Biochemist: The target is a bacterial addiction module toxin of the HicA family.

Target sequence: MGRKLRGISGQEAIEAFKKFGYSQRKGKGSHVNLVKPGSNRLTIPLHTELSVGLLANEIKKAGLTVEEFQELLGR

Starting antibody Fv, numbered sequentially along each chain: VH: QVQLVQSGAEVKKPGSSVKVSCKASGYKFRLYYLNWVRQAPGQGLEWMGRIDARRGKTDYNGKFKGRVTITADKSTSTAYMELSSLRSEDTAVYYCARESPSVQGFDYWGQGTLVTVSS VL: DIVMTQTPLSLPVTPGEPASISCRSSKSLVYEETPGYAYWYLQKPGQSPQLLIYQASNRASGVPDRFSGSGSGTDFTLKISRVEAEDVGVYYCAQTLELPYTFGGGTKVEIK

Structure prediction before any mutation:
Amino acid sequence: MGRKLRGISGQEAIEAFKKFGYSQRKGKGSHVNLVKPGSNRLTIPLHTELSVGLLANEIKKAGLTVEEFQELLGR
Amino acid sequence: QVQLVQSGAEVKKPGSSVKVSCKASGYKFRLYYLNWVRQAPGQGLEWMGRIDARRGKTDYNGKFKGRVTITADKSTSTAYMELSSLRSEDTAVYYCARESPSVQGFDYWGQGTLVTVSS
Amino acid sequence: DIVMTQTPLSLPVTPGEPASISCRSSKSLVYEETPGYAYWYLQKPGQSPQLLIYQASNRASGVPDRFSGSGSGTDFTLKISRVEAEDVGVYYCAQTLELPYTFGGGTKVEIK
Repeated sequence: MGRKLRGISGQEAIEAFKKFGYSQRKGKGSHVNLVKPGSNRLTIPLHTELSVGLLANEIKKAGLTVEEFQELLGR
Repeated sequence: QVQLVQSGAEVKKPGSSVKVSCKASGYKFRLYYLNWVRQAPGQGLEWMGRIDARRGKTDYNGKFKGRVTITADKSTSTAYMELSSLRSEDTAVYYCARESPSVQGFDYWGQGTLVTVSS
Repeated sequence: DIVMTQTPLSLPVTPGEPASISCRSSKSLVYEETPGYAYWYLQKPGQSPQLLIYQASNRASGVPDRFSGSGSGTDFTLKISRVEAEDVGVYYCAQTLELPYTFGGGTKVEIK
């Protein structure tokens, strides 16, 4: 979890979730909302490196494992 | 290449069950829902249910009231649909179809399996 | 359940002429400002269905540009700018906004 999720930017995470069918919506401040019918809304800050804990929580909300998210990243 | 290859045609008696298989290849099986859709002779398409191949989570069309069971075997990348208590009106071609997460529609379909229910 | 109503039921066409098929949903297919979760499939004689249009207006991979989809909300249209002989078959609209997924009744397109 920790090592596999380090060094991932907000924009990279957004692109991975879009491959999983999420659509980007405007959030507050530097945050982006991601929406998908029948799924939990995600909120991703536009940081150059995301907190591992934050990203892990959003991956879980999307119903993905870390391994599945890494496959969507293309890493 | 993405392929969905289904088991062969079956003839069944009323009251029995049928289990149709759908073997997937050419994609990461566990990242997609696999759906079952049937088509009675001369009729339209009817969605029966789907399975999340990784978790085994299923969603069913309530029309079938528990007569449908969908399962998946990750080790063989194969989904199964079992329809119980068969009736003559269950005579149809049964399709499996992949639901792409990004398209959110059925981008690849199996070849279909004819199930005939007759006395 | 969302009902998908297609018209016409039968559409005889002359090769080279345009064709248009209408689909109306019983509920708006818009989600969070996305135009619609409406889909078009073609089932050629003796074949499985194939995806033509996804999310109202996007052509699926390999689909010729003579096929176009439009619409939002509850009203959706598939157009074929110039029908070719290979376009014969039954066209179905569908929705994937909500479970159960539902299809229109089909439009049979045949050359006349």

Structural biologist: Every structure and binding change here is a computed prediction, not an experimental observation.

Biochemist: With H: for heavy chain, L: for light and target residues unprefixed, the first round makes L to F at position H:31, P to N at H:101, S to R at H:102 and P to F at L:35. Does it bind better or worse?

Structural biologist: Better, as predicted, so it becomes the incumbent. H:F31 extends leucine's packing from E68 to E71. H:N101 keeps proline's contact with F20 and adds a backbone hydrogen bond to G21, which proline, lacking an NH, could not donate. H:R102 rests against K19, and L:F35 grazes S23. R25 trades a hydrogen bond with L:T34 for a salt bridge with L:E33. No single substitution can take the credit.

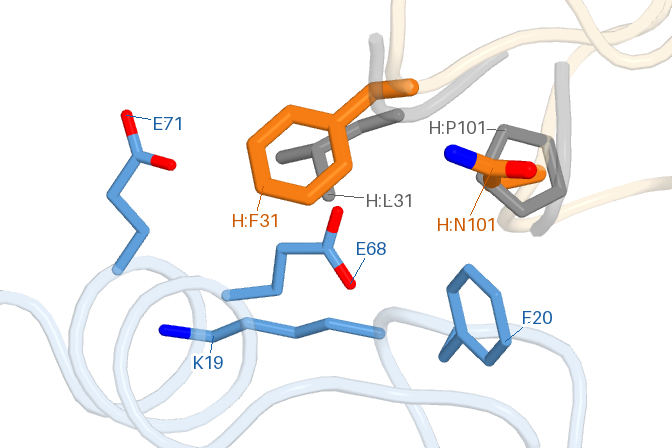
L to F at H:31 and P to N at H:101 near K19, F20, E68 and E71, with old side chains gray, new ones orange and target residues blue. Here and below, any dashes link polar atoms that lie close in one sampled model; the text counts only contacts that most of the models share.

Biochemist: If we make Y to R at position L:37, do we lose affinity?

Structural biologist: Yes, predicted affinity falls steeply. Arginine still touches P37, but L:Y31 loses K36 and the L:E33 salt bridge disappears. An aromatic face probably seats the target's proline better than a flexible, charged chain.

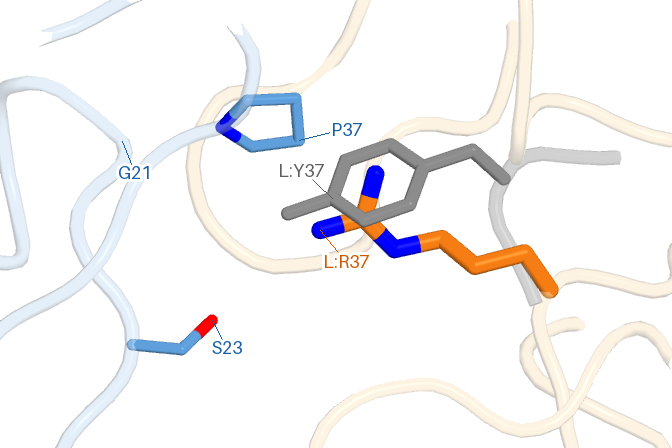
Y to R at L:37, with G21, S23 and P37.

Biochemist: Tell me how N to D at position H:101, in CDR-H3, compares with the incumbent.

Structural biologist: Far worse in the model, with no reliable pose. Asparagine lies against F20 and bonds to G21 through its backbone. Aspartate has much the same shape, so I suspect charge is poorly tolerated there.

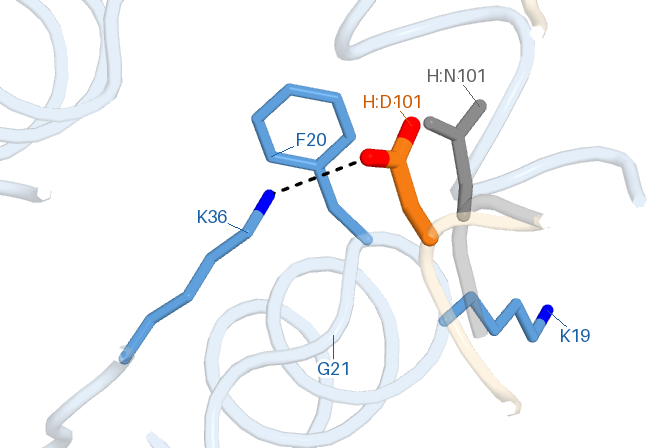
N to D at H:101, with K19, F20, G21 and K36.

Biochemist: Take F to L at H:31, N to S at H:101, E to Q at L:33 and L to W at L:97. Tighter or weaker?

Structural biologist: Much weaker, by prediction. These positions contact E68 and E71, F20 and G21, R25, and P37, respectively. The variant cannot be placed with confidence, so I cannot say which contact fails.

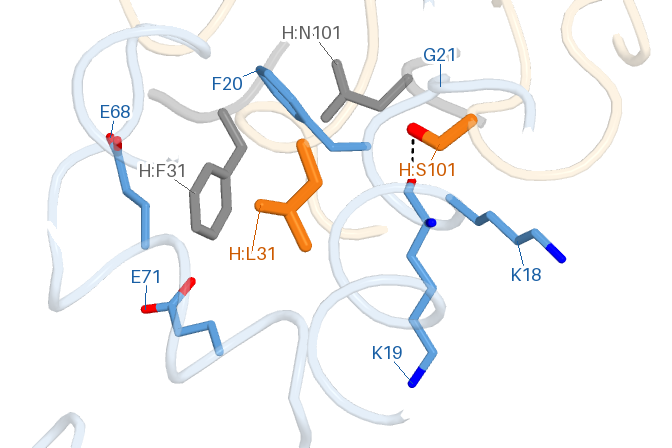
N to S at H:101 and F to L at H:31, with K18 through G21, E68 and E71.

Biochemist: What does Y to A at position L:37 do to affinity?

Structural biologist: It sharply reduces predicted affinity, and the pose becomes uncertain. A methyl group presumably cannot cover P37 as tyrosine does. Like arginine, alanine points to the ring's importance.

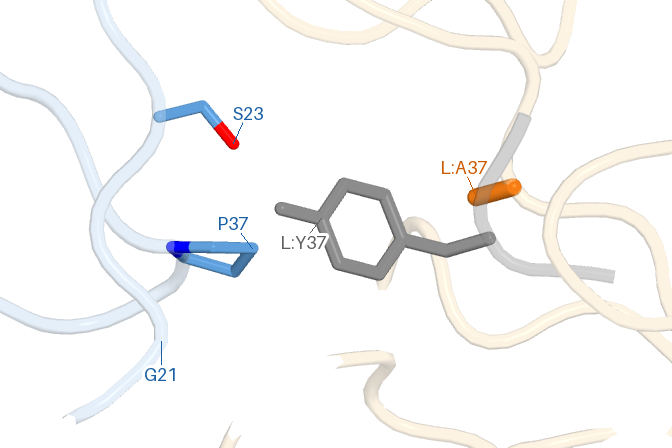
Y to A at L:37, with G21, S23 and P37.

Biochemist: Suppose we combine R to I at H:102, Q to H at H:104, E to D at L:33 and F to H at L:35. An upgrade?

Structural biologist: No, a predicted downgrade. H:H104 gains a hydrogen bond to the G21 backbone, but H:I102 gives up packing on K19, L:D33 only brushes R25, and L:H35 leaves S23. The losses seem to outweigh the gain.

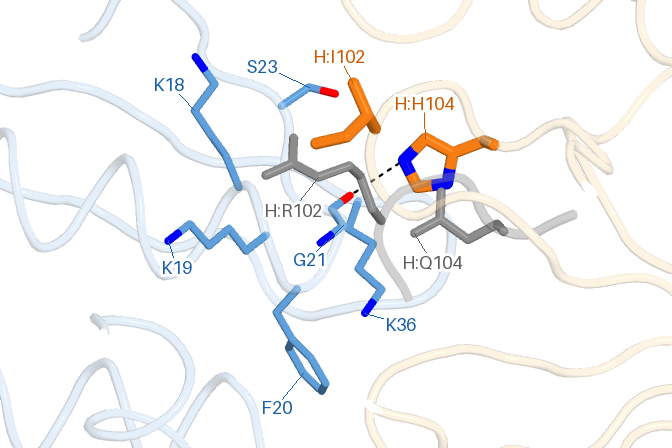
Q to H at H:104 and R to I at H:102, with K18 through G21, S23 and K36.

Biochemist: Is Q to H at position H:104 alone worth ordering?

Structural biologist: Yes, modelled binding improves, and we carry it forward. Glutamine merely skims F20, G21 and K36. Histidine packs against G21 and hydrogen-bonds to its backbone, which glycine leaves accessible. H:N101 also gains packing on K19 and G21, and L:E32 on R25. The previous round's drop therefore likely comes from the other substitutions.

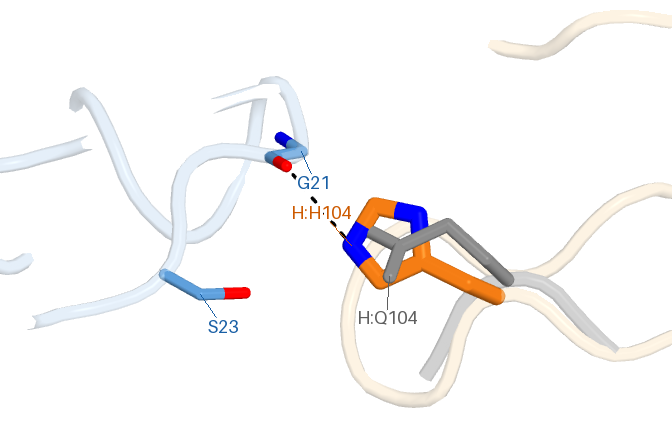
Q to H at H:104 near G21 and S23, with the old binder overlaid on the new pose.

Biochemist: Does R to K at position H:30 cost us affinity?

Structural biologist: No, we gain it in the prediction, giving a new incumbent. Both residues form a salt bridge with E71, while H:K28 loses its packing and salt bridge there. The contacts do not explain the improvement.

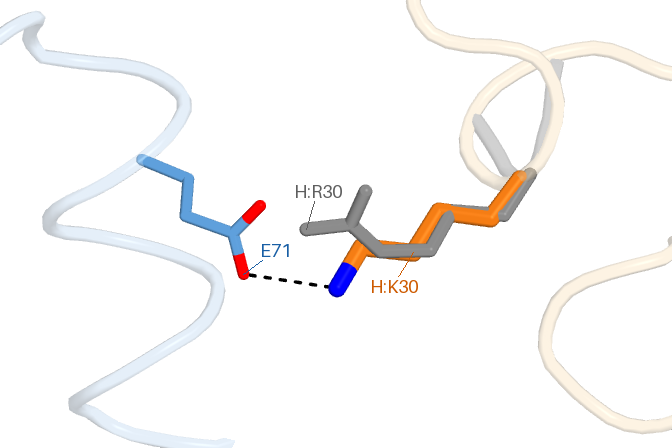
R to K at H:30, with E71.

Biochemist: Does L to P at position L:99 leave binding better or worse?

Structural biologist: Better, as computed, and it stays in. Neither residue has a lasting target contact. Proline might stiffen CDR-L3, but that is conjecture.

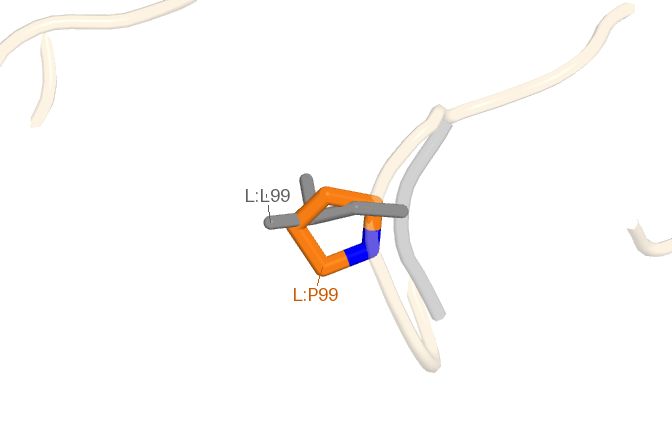
L to P at L:99, with no target residue close enough to draw.

Biochemist: Does E to D at position L:33 bind more or less tightly?

Structural biologist: About equally in the model, so glutamate stays. Aspartate keeps the R25 salt bridge and adds a backbone hydrogen bond with K26. Either acid appears to serve in this background.

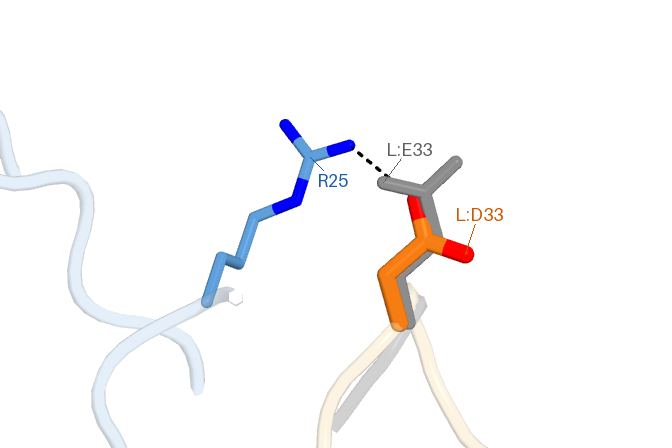
E to D at L:33, with R25.

Biochemist: What is the effect of F to L at H:31, T to I at L:34, F to T at L:35 and Y to W at L:37?

Structural biologist: A large reduction in expected affinity. In the current incumbent, H:F31 spans F20, E68, E71 and L72, whereas leucine reaches only L72. L:T35 loses S23, although L:I34 picks it up while retaining R25, and L:W37 still meets P37. Reduced aromatic packing is a plausible cause, but it is not isolated.

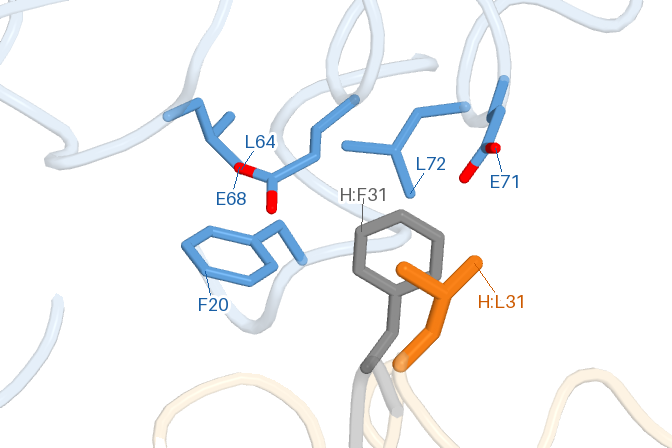
F to L at H:31, with F20, L64, E68, E71 and L72.

Biochemist: Would F to L at H:31, N to D at H:101, F to L at L:35 and Y to W at L:37 be an upgrade?

Structural biologist: No, a severe predicted downgrade, without a trustworthy pose. H:N101 by now packs along K19, F20 and G21 and hydrogen-bonds to the K19 backbone. Aspartate there is very damaging alone and could account for this, so we learn little about the other three.

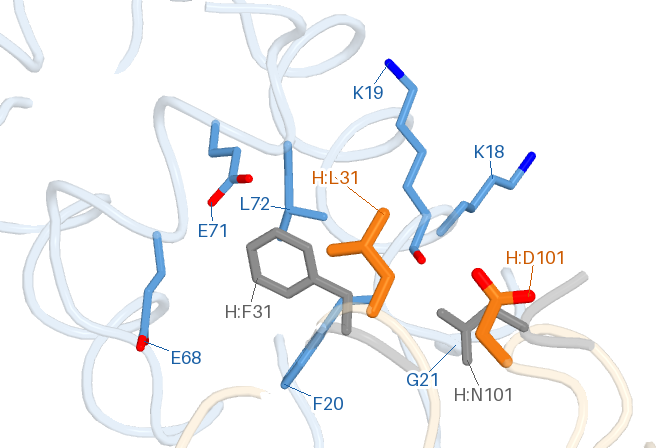
N to D at H:101 and F to L at H:31, with K18 through G21, E68, E71 and L72.

Biochemist: Should I order K to E at H:28, R to Y at H:54, Y to I at L:31 and T to Q at L:34?

Structural biologist: Predicted binding drops heavily, and no dependable pose emerges. In the incumbent, H:K28 bonds to the E71 backbone, while H:R54 pairs with E68, packs on F20 and bonds to the G63 backbone. L:Y31 covers V35 through P37, and L:T34 touches R25. Removing two positive charges and adding a negative one beside target glutamates probably hurts, though blame cannot be apportioned.

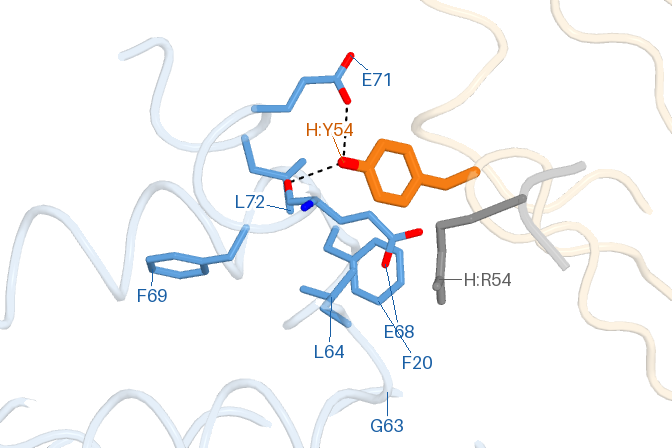
R to Y at H:54, with F20, G63, L64, E68, F69, E71 and L72.

Biochemist: If we make G to A at position L:36, is affinity lost?

Structural biologist: No, predicted affinity holds, and the incumbent stands. Neither residue steadily touches the target, and CDR-L1 apparently accommodates the methyl group.

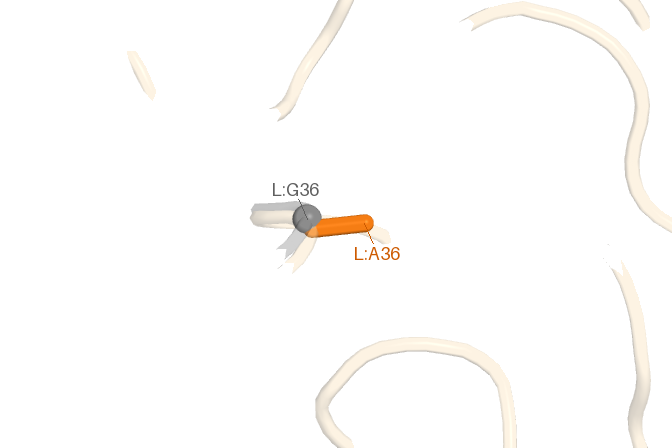
G to A at L:36, with no target residue close enough to draw.

Biochemist: Tell me how N to R at position H:101 fares.

Structural biologist: Far worse, by prediction. Arginine still packs on K19 and F20 but loses G21 and the hydrogen bond to K19. Elsewhere, H:K28 loses its bond to E71 and L:E32 its packing on R25. With either charge disfavored, this site seems to prefer a compact, neutral amide.

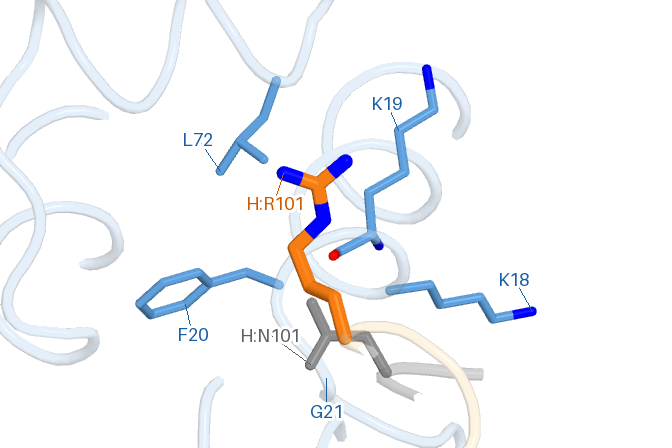
N to R at H:101, with K18 through G21 and L72.

Biochemist: And R to K at position H:102, tighter or weaker?

Structural biologist: About equal in the model, so arginine stays. It now forms a salt bridge with E15, while lysine makes no stable contact, suggesting that this bridge contributes little.

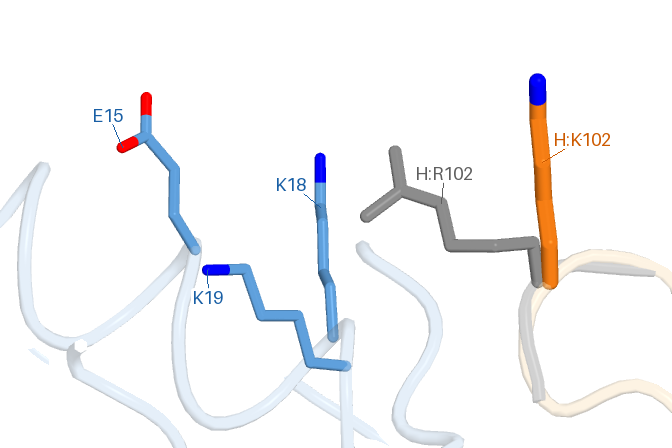
R to K at H:102, with E15, K18 and K19.

Biochemist: Which design is best overall?

Structural biologist: The one carrying H:K30, H:F31, H:N101, H:R102, H:H104, L:F35 and L:P99. It is predicted to bind far better than the start, with a confidently modelled interface.

Its sequence: VH: QVQLVQSGAEVKKPGSSVKVSCKASGYKFKFYYLNWVRQAPGQGLEWMGRIDARRGKTDYNGKFKGRVTITADKSTSTAYMELSSLRSEDTAVYYCARESNRVHGFDYWGQGTLVTVSS VL: DIVMTQTPLSLPVTPGEPASISCRSSKSLVYEETFGYAYWYLQKPGQSPQLLIYQASNRASGVPDRFSGSGSGTDFTLKISRVEAEDVGVYYCAQTLEPPYTFGGGTKVEIK

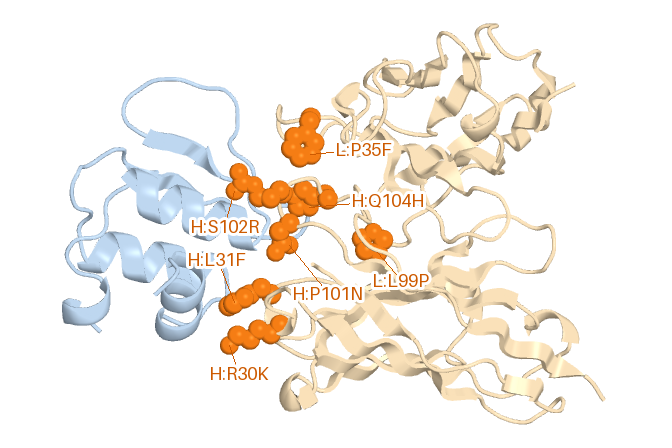
The final complex, with target pale blue, binder pale orange and side chains differing from the start as orange spheres.

Biochemist: What does this target want from a binder?

Structural biologist: The predictions favor hydrogen bonding to the backbone from K19 to G21, through asparagine at H:101 and histidine at H:104, and a tyrosine at L:37 against P37. They disfavor aspartate or arginine at H:101, and alanine or arginine at L:37.

The favored model also meets the region around G63, E68 and E71 with basic residues at H:28, H:30, H:54 and H:55, and meets R25 and R41 with acids at L:32 and L:33. Aromatic rings at H:31 and L:31 cover the F20 and L72 patch and V35 through P37. Most of these are not varied alone, so their individual value is less certain.

Lysine beats arginine at H:30, and proline helps at L:99 without touching the target. Conservative substitutions at L:33, L:36 and H:102 make little predicted difference.